Biochemist: The target is a zinc-finger domain-containing protein from Eubacteriales, possibly just one domain of it: MPDSVRPVCKRCLLADVDVDGLYKKVSELIELMPEDVRADSELYSYRLEICKRCDSLENGICRECGCLVELRAAARKNYCPSVYKFWKSVENVGS

The starting design is a 64-residue minibinder: QPSEEEIEAIRQAYIKGLRLLSSGASLREAWRVFRRILRRFRGRAAEHAYEMFELILRILRASQ

Co-folded model of the target and the binder:
Amino acid sequence: MPDSVRPVCKRCLLADVDVDGLYKKVSELIELMPEDVRADSELYSYRLEICKRCDSLENGICRECGCLVELRAAARKNYCPSVYKFWKSVENVGS
Amino acid sequence: QPSEEEIEAIRQAYIKGLRLLSSGASLREAWRVFRRILRRFRGRAAEHAYEMFELILRILRASQ
């Protein structure tokens, strides 16, 4: 049996697979995000639940965009890159 | 649709770019390495990866 380290894990986040310590680095970056950039916990959880059910998610990366979904979802103005737009940008309106 | 080669290159660009930043390399050096890995790809996935890494750099720049 080949000594493959990381088989494809469909519908897995970085937190689930710990690929090369990427989750730790992503978590640190999210903590550094300015408050007006960062999605609140409710929006973040909503986006991640959608990504966790998506067939494009593999080992924390969305095959539609090549993005780290845990980082992409953490910024309010980001959006799902799929043609279906499963989740959308949320503008921070400071009016 | 991005090929498996493009997706693996994007993963490697994130891994190497983020490792450089964690080890104290400059933002410019990390960006240069990230772009070098992806420069042969012209697809939408590579474009989104550039945007994502630019966000990473903006976060780090703002924290300095």

Where do they meet?

Structural biologist: The binder's first helix lies against target Ile61, Arg63 and Gly66 in a loop. Its third helix runs from target Cys65 and Pro81 to a hydrophobic patch of Leu29, Leu32, Met33 and Leu71. All structures and binding changes here are computed predictions rather than measurements.

Biochemist: Does methionine in place of binder Ile7 improve on the starting design?

Structural biologist: No, predicted binding declines sharply. Ile7 rests against target Arg63, whereas the variant cannot be placed reliably. A flexible chain may brace this spot less well than a branched one.

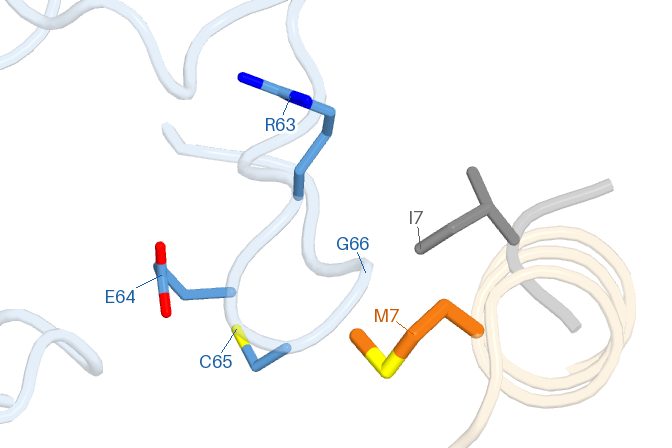
Methionine (orange) in place of binder Ile7 (gray), with target Arg63 through Gly66 (blue). Dashes in these pictures mark polar contacts in a single prediction; the text goes by what most predictions agree on, which may be fewer bonds.

Biochemist: How does tryptophan in place of binder Ile59 affect predicted affinity?

Structural biologist: It decreases. Ile59 touches target Leu32 and Met33, and with tryptophan no convincing complex emerges. The large ring may not fit.

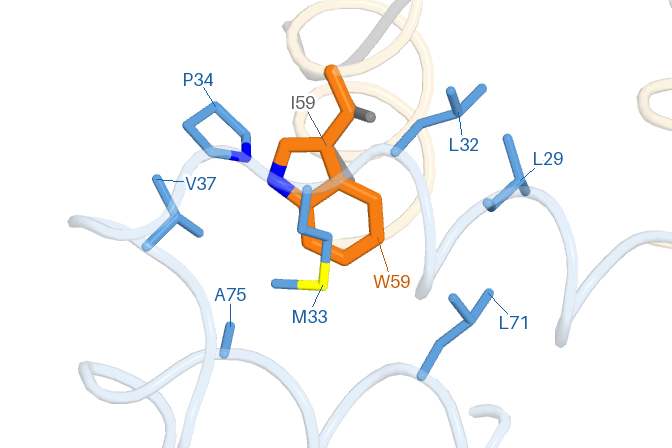
Tryptophan in place of binder Ile59, with target Leu29, Leu32 and Met33.

Biochemist: Take arginine in place of binder Gln12, glutamine in place of Ala45 and glutamine in place of Met52. Gain, loss or neutral?

Structural biologist: A predicted gain, making this the current lead. Met52 touched target Leu71 and Arg72; Gln52 meets target Cys67, Leu68 and Leu71 and hydrogen-bonds to the Leu68 backbone, a natural partner for an amide. Position 45 moves from target Cys65 to Glu64. Less favorably, Arg12 approaches the like-charged target Arg6, where Gln12 had no steady partner, and binder Glu4 loses its salt bridge to target Arg63. This variant alone cannot apportion the credit.

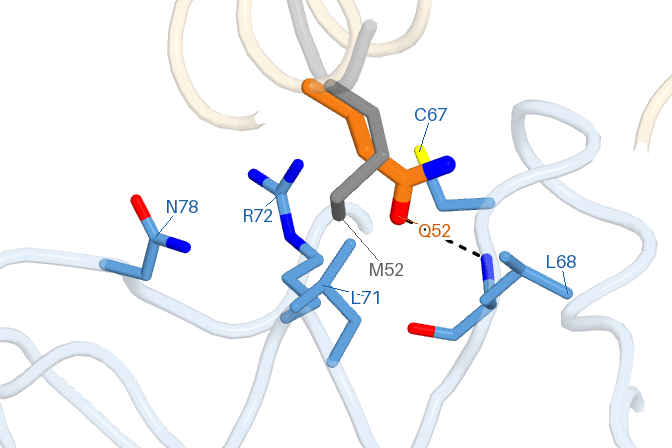
Glutamine in place of binder Met52, with target Cys67, Leu68, Leu71 and Arg72.

Biochemist: Is the variant with valine in place of binder Ile10 poorer than the current lead?

Structural biologist: Yes, it is predicted to be a poorer binder. Ile10 reaches target Ile61, while the shorter valine meets Gly66 instead, probably sacrificing useful hydrophobic contact.

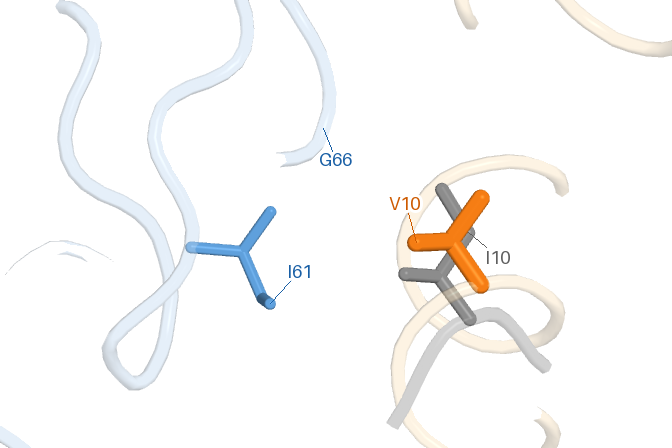
Valine in place of binder Ile10, with target Ile61 and Gly66.

Biochemist: Does alanine in place of binder Gln45 bring stronger predicted binding?

Structural biologist: No, it weakens. Glutamine lies against target Glu64, while alanine only grazes that loop. This reversal suggests that Gln45 contributes to the current lead's advantage.

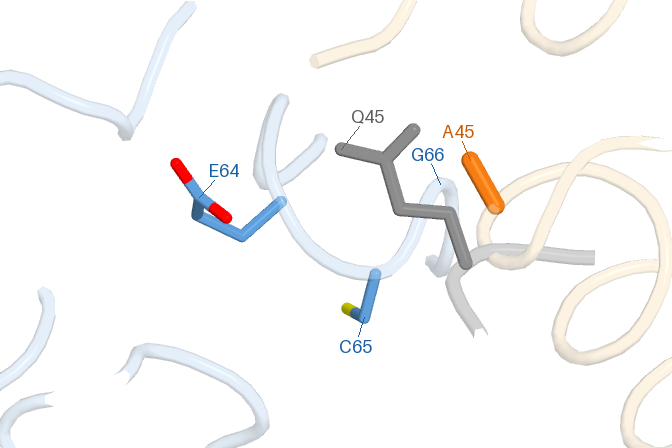
Alanine in place of binder Gln45, with target Glu64, Cys65 and Gly66.

Biochemist: Does the binder improve with proline in place of Gln1, methionine in place of Ile7 and arginine in place of Tyr14?

Structural biologist: No, modelled binding declines greatly. In the current lead, Gln1 hydrogen-bonds to target Arg63, Ile7 touches target Glu58, Ile61 and Arg63, and Tyr14 hydrogen-bonds to the target's Gly66 backbone. The variant has no dependable bound arrangement. Met7 is suspect from its earlier showing, but the effects are not separated.

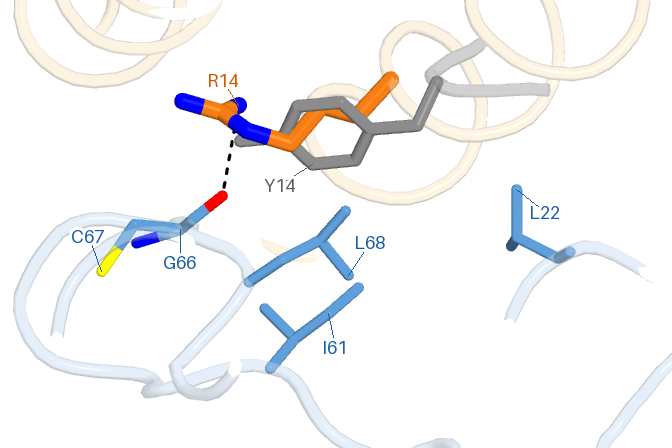
Arginine in place of binder Tyr14, with target Leu22, Ile61, Gly66 and Leu68.

Biochemist: What is the effect of phenylalanine in place of binder Tyr14?

Structural biologist: Computed affinity decreases. Tyrosine contacts target Leu22, Ile61, Gly66 and Leu68, but phenylalanine keeps only Leu68. Lacking the hydroxyl, it cannot bond to the Gly66 backbone, which likely explains the drop.

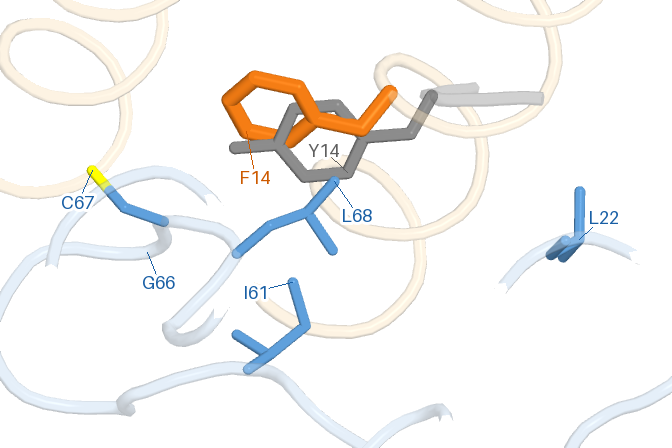
Phenylalanine in place of binder Tyr14, with target Gly66 and Leu68.

Biochemist: How would you label isoleucine in place of binder Tyr14?

Structural biologist: A large predicted loss. It too keeps only target Leu68 and forfeits the hydrogen bond, and binder Gln1 and Pro2 also leave target Arg63. A new salt bridge from binder Arg19 to target Asp20 apparently cannot compensate.

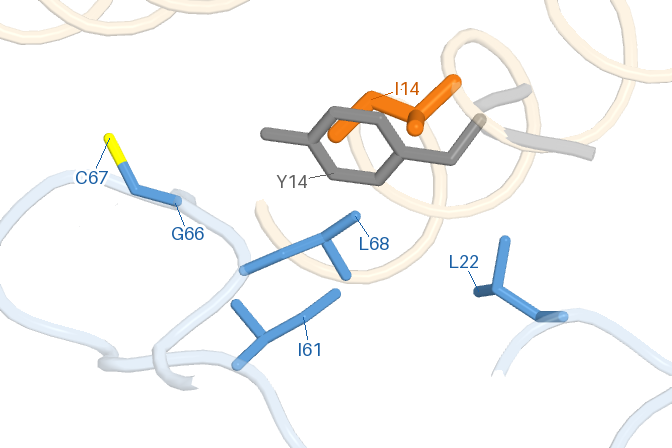
Isoleucine in place of binder Tyr14, with target Gly66 and Leu68.

Biochemist: Does phenylalanine in place of binder Leu60 make a poorer design?

Structural biologist: No, an equivalent binder is predicted, so the current lead stays. Both side chains touch target Leu29, and the ring finds no additional partner.

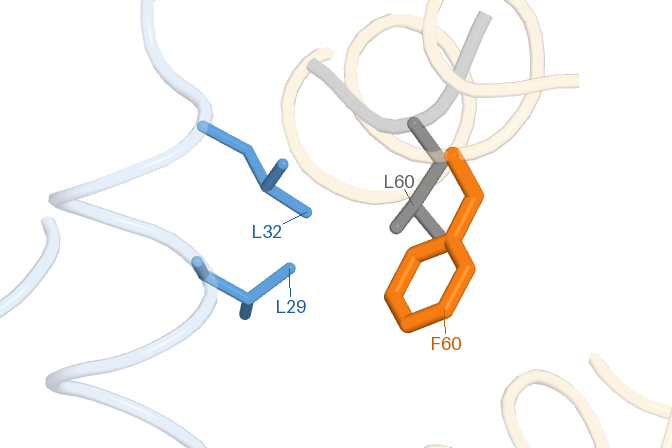
Phenylalanine in place of binder Leu60, with target Leu29 and Leu32.

Biochemist: Do serine in place of binder Pro2, tyrosine in place of Phe41 and glutamine in place of Ser63 strengthen modelled binding?

Structural biologist: No, it weakens. Pro2 touched target Arg63, and Phe41 covered target Glu64, Cys65 and Gly66; neither replacement holds a steady contact. Gln63, like serine, meets target Leu32. The lost loop contacts may be responsible, though no substitution is isolated.

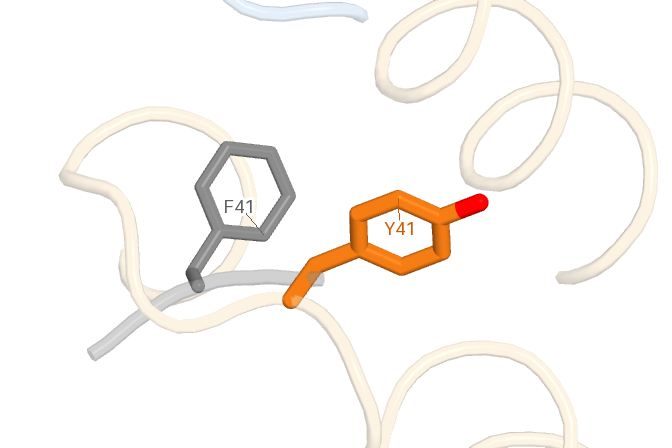
Tyrosine in place of binder Phe41, with the old binder laid onto the new pose.

Biochemist: Does leucine in place of binder Ile56 improve on the current lead?

Structural biologist: No, predicted binding falls steeply. Ile56 nestles against target Leu29 and Leu71, and the variant has no trustworthy placement. These side chains are isomers, so shape seems to matter beyond hydrophobicity.

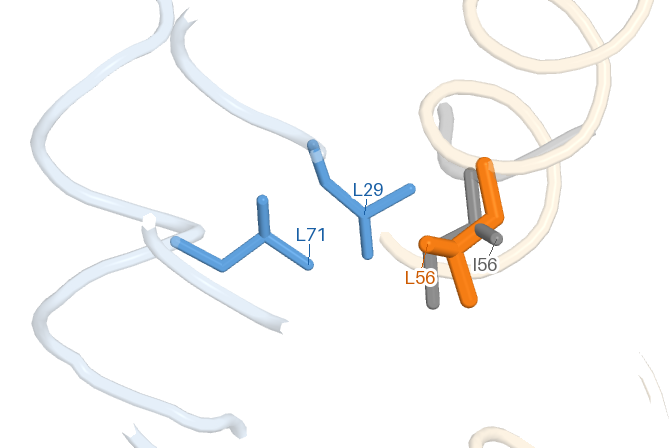
Leucine in place of binder Ile56, with target Leu29 and Leu71.

Biochemist: Evaluate aspartate in place of binder Ser22, serine in place of Gly43 and tryptophan in place of His48.

Structural biologist: Expected affinity decreases greatly. Asp22 turns a hydrogen bond with target Lys25 into a salt bridge, and position 43 still has no steady partner. Trp48 keeps histidine's contacts with target Cys65 and Pro81 but loses Tyr79. Binder Arg11 also loses a salt bridge to target Asp20. Tryptophan's bulk could be the trouble, but any of the three may contribute.

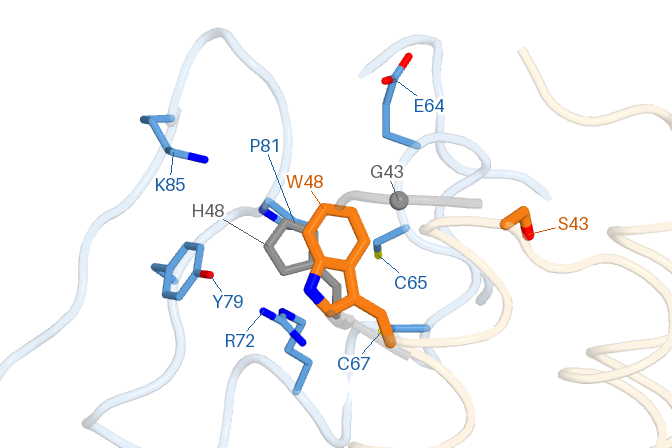
Tryptophan in place of binder His48 and serine in place of Gly43, with target Glu64, Cys65, Tyr79 and Pro81.

Biochemist: Is serine in place of binder Ile56 a gain, a loss or neutral?

Structural biologist: A large computed loss. No reliable complex emerges, presumably because small, polar serine cannot replace isoleucine's packing against target Leu29 and Leu71.

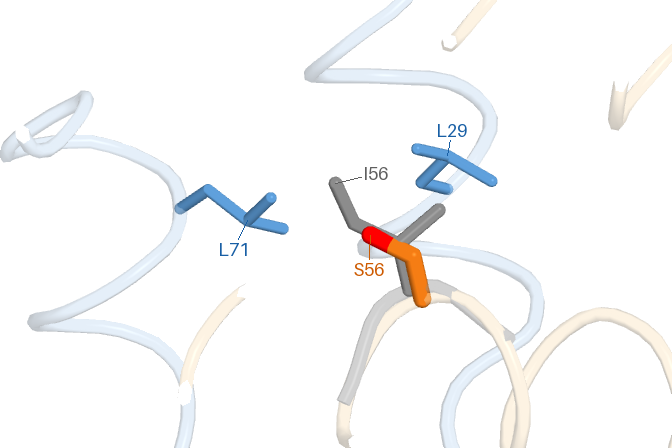
Serine in place of binder Ile56, with target Leu29 and Leu71.

Biochemist: Is the binder poorer with methionine in place of Gln45?

Structural biologist: Yes, poorer in the prediction. Both residues touch target Glu64, so the local contact doesn't explain it. Farther away, binder Gln1 and Pro2 lose target Arg63.

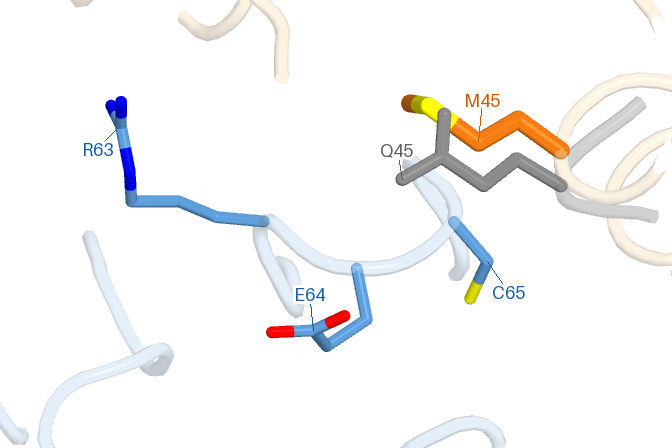
Methionine in place of binder Gln45, with target Arg63, Glu64 and Cys65.

Biochemist: Is threonine in place of binder Ser63 expected to bind more strongly?

Structural biologist: No, predicted binding roughly matches the current lead, which is retained. Either residue meets target Leu32, so the extra methyl seems to add little.

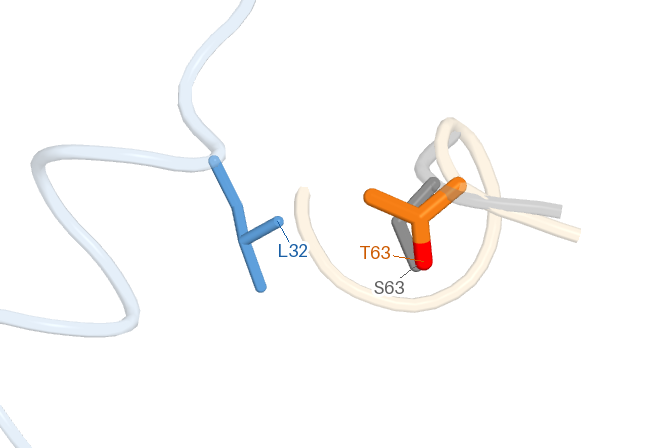
Threonine in place of binder Ser63, with target Leu32.

Biochemist: Is aspartate in place of binder Phe41 an improvement?

Structural biologist: No, computed binding declines. The ring lies across target Glu64, Cys65 and Gly66, while aspartate makes no lasting contact. It offers less surface, and Glu64 may repel it.

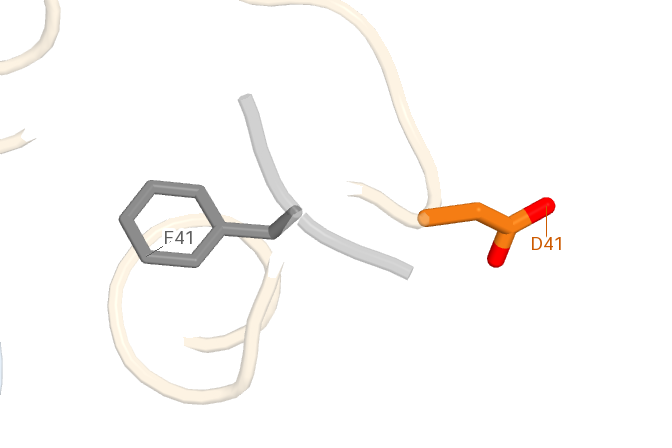
Aspartate in place of binder Phe41, with the old binder laid onto the new pose.

Biochemist: What does methionine in place of binder His48 do?

Structural biologist: Predicted affinity increases, and this variant becomes the current lead. Methionine keeps histidine's partners, target Cys65, Tyr79 and Pro81. Nearby, binder Glu51 gains a salt bridge to target Arg72 and a hydrogen bond to Tyr79, and binder Leu55 reaches target Ala75. A pliable, nonpolar chain may let the helix settle more snugly.

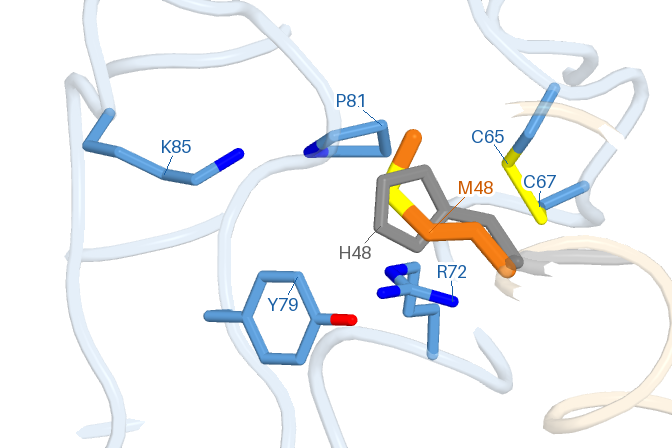
Methionine in place of binder His48, with target Cys65, Tyr79 and Pro81.

Biochemist: Gain, loss or neutral for aspartate in place of binder Glu51?

Structural biologist: A predicted loss. Glutamate's links to target Arg72 and Tyr79 both disappear. Aspartate has the same charge but is one methylene shorter, so it probably cannot reach.

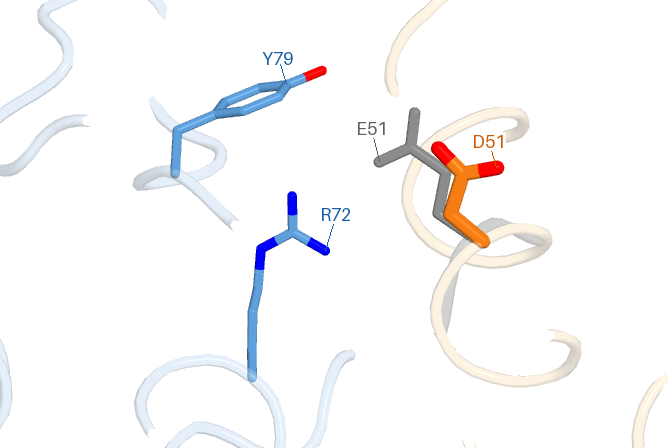
Aspartate in place of binder Glu51, with target Arg72 and Tyr79.

Biochemist: Is the variant with asparagine in place of binder Tyr14 poorer than the current lead?

Structural biologist: No, it is predicted to bind better and takes over as the current lead. Asparagine gives up tyrosine's packing but preserves the hydrogen bond to the target's Gly66 backbone, which phenylalanine and isoleucine lacked. The binder shifts, bringing its Ile7 and Ile10 against target Cys65 and its Glu8 into a salt bridge with target Arg63. Making that hydrogen bond with a shorter side chain may permit the new fit.

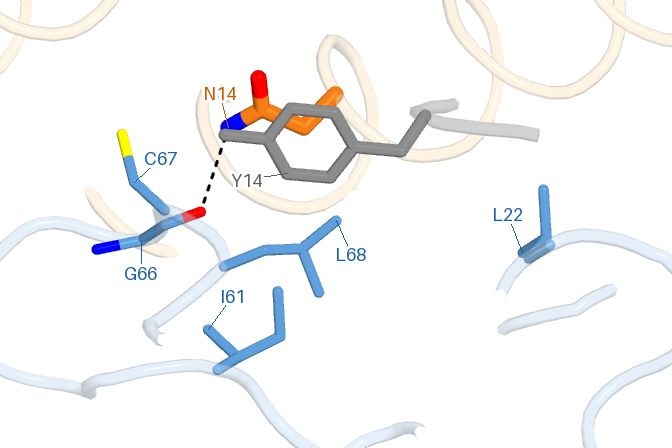
Asparagine in place of binder Tyr14, with target Ile61, Gly66 and Leu68.

Biochemist: Which design is best overall?

Structural biologist: That one, predicted to bind far better than the start. It carries Arg12, Asn14, Gln45, Met48 and Gln52: QPSEEEIEAIRRANIKGLRLLSSGASLREAWRVFRRILRRFRGRQAEMAYEQFELILRILRASQ

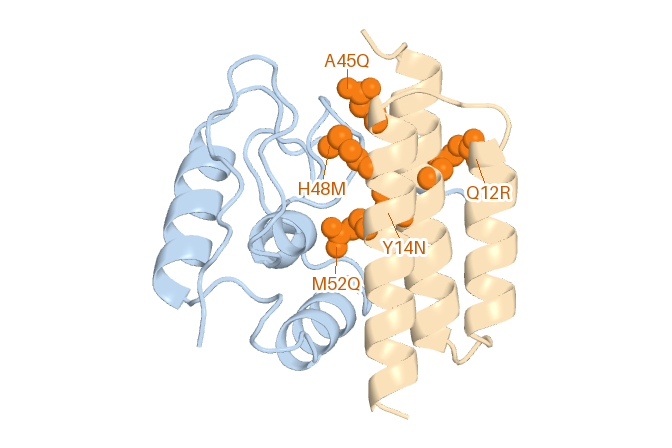
The final complex, with the target pale blue, the binder pale orange and side chains that differ from the start as orange spheres.

Biochemist: What does this target want from a binder?

Structural biologist: On the binder's first helix, the predictions favor a hydrogen bond from position 14 to the target's Gly66 backbone, with asparagine ahead of tyrosine. They favor isoleucines at 7 and 10 against the same loop, and in the final model binder Glu4 and Glu8 pair with target Arg63.

On the third helix, they favor Gln45 beside that loop, Met48 against target Tyr79 and Pro81, and isoleucines at 56 and 59 on the target's Leu29, Leu32 and Met33 patch. Binder Gln52 ends up hydrogen-bonded to target Asn78, though its contribution is never isolated. Binder Phe41 and Glu51 outperform their replacements, but neither is among the final contacts. Positions 60 and 63 tolerate the substitutions made there singly.

In the binder, the predictions argue against nonpolar residues at 14, methionine at 7, valine at 10 and tryptophan at 59. Ile56 is best left alone, since even leucine there brings a large predicted loss.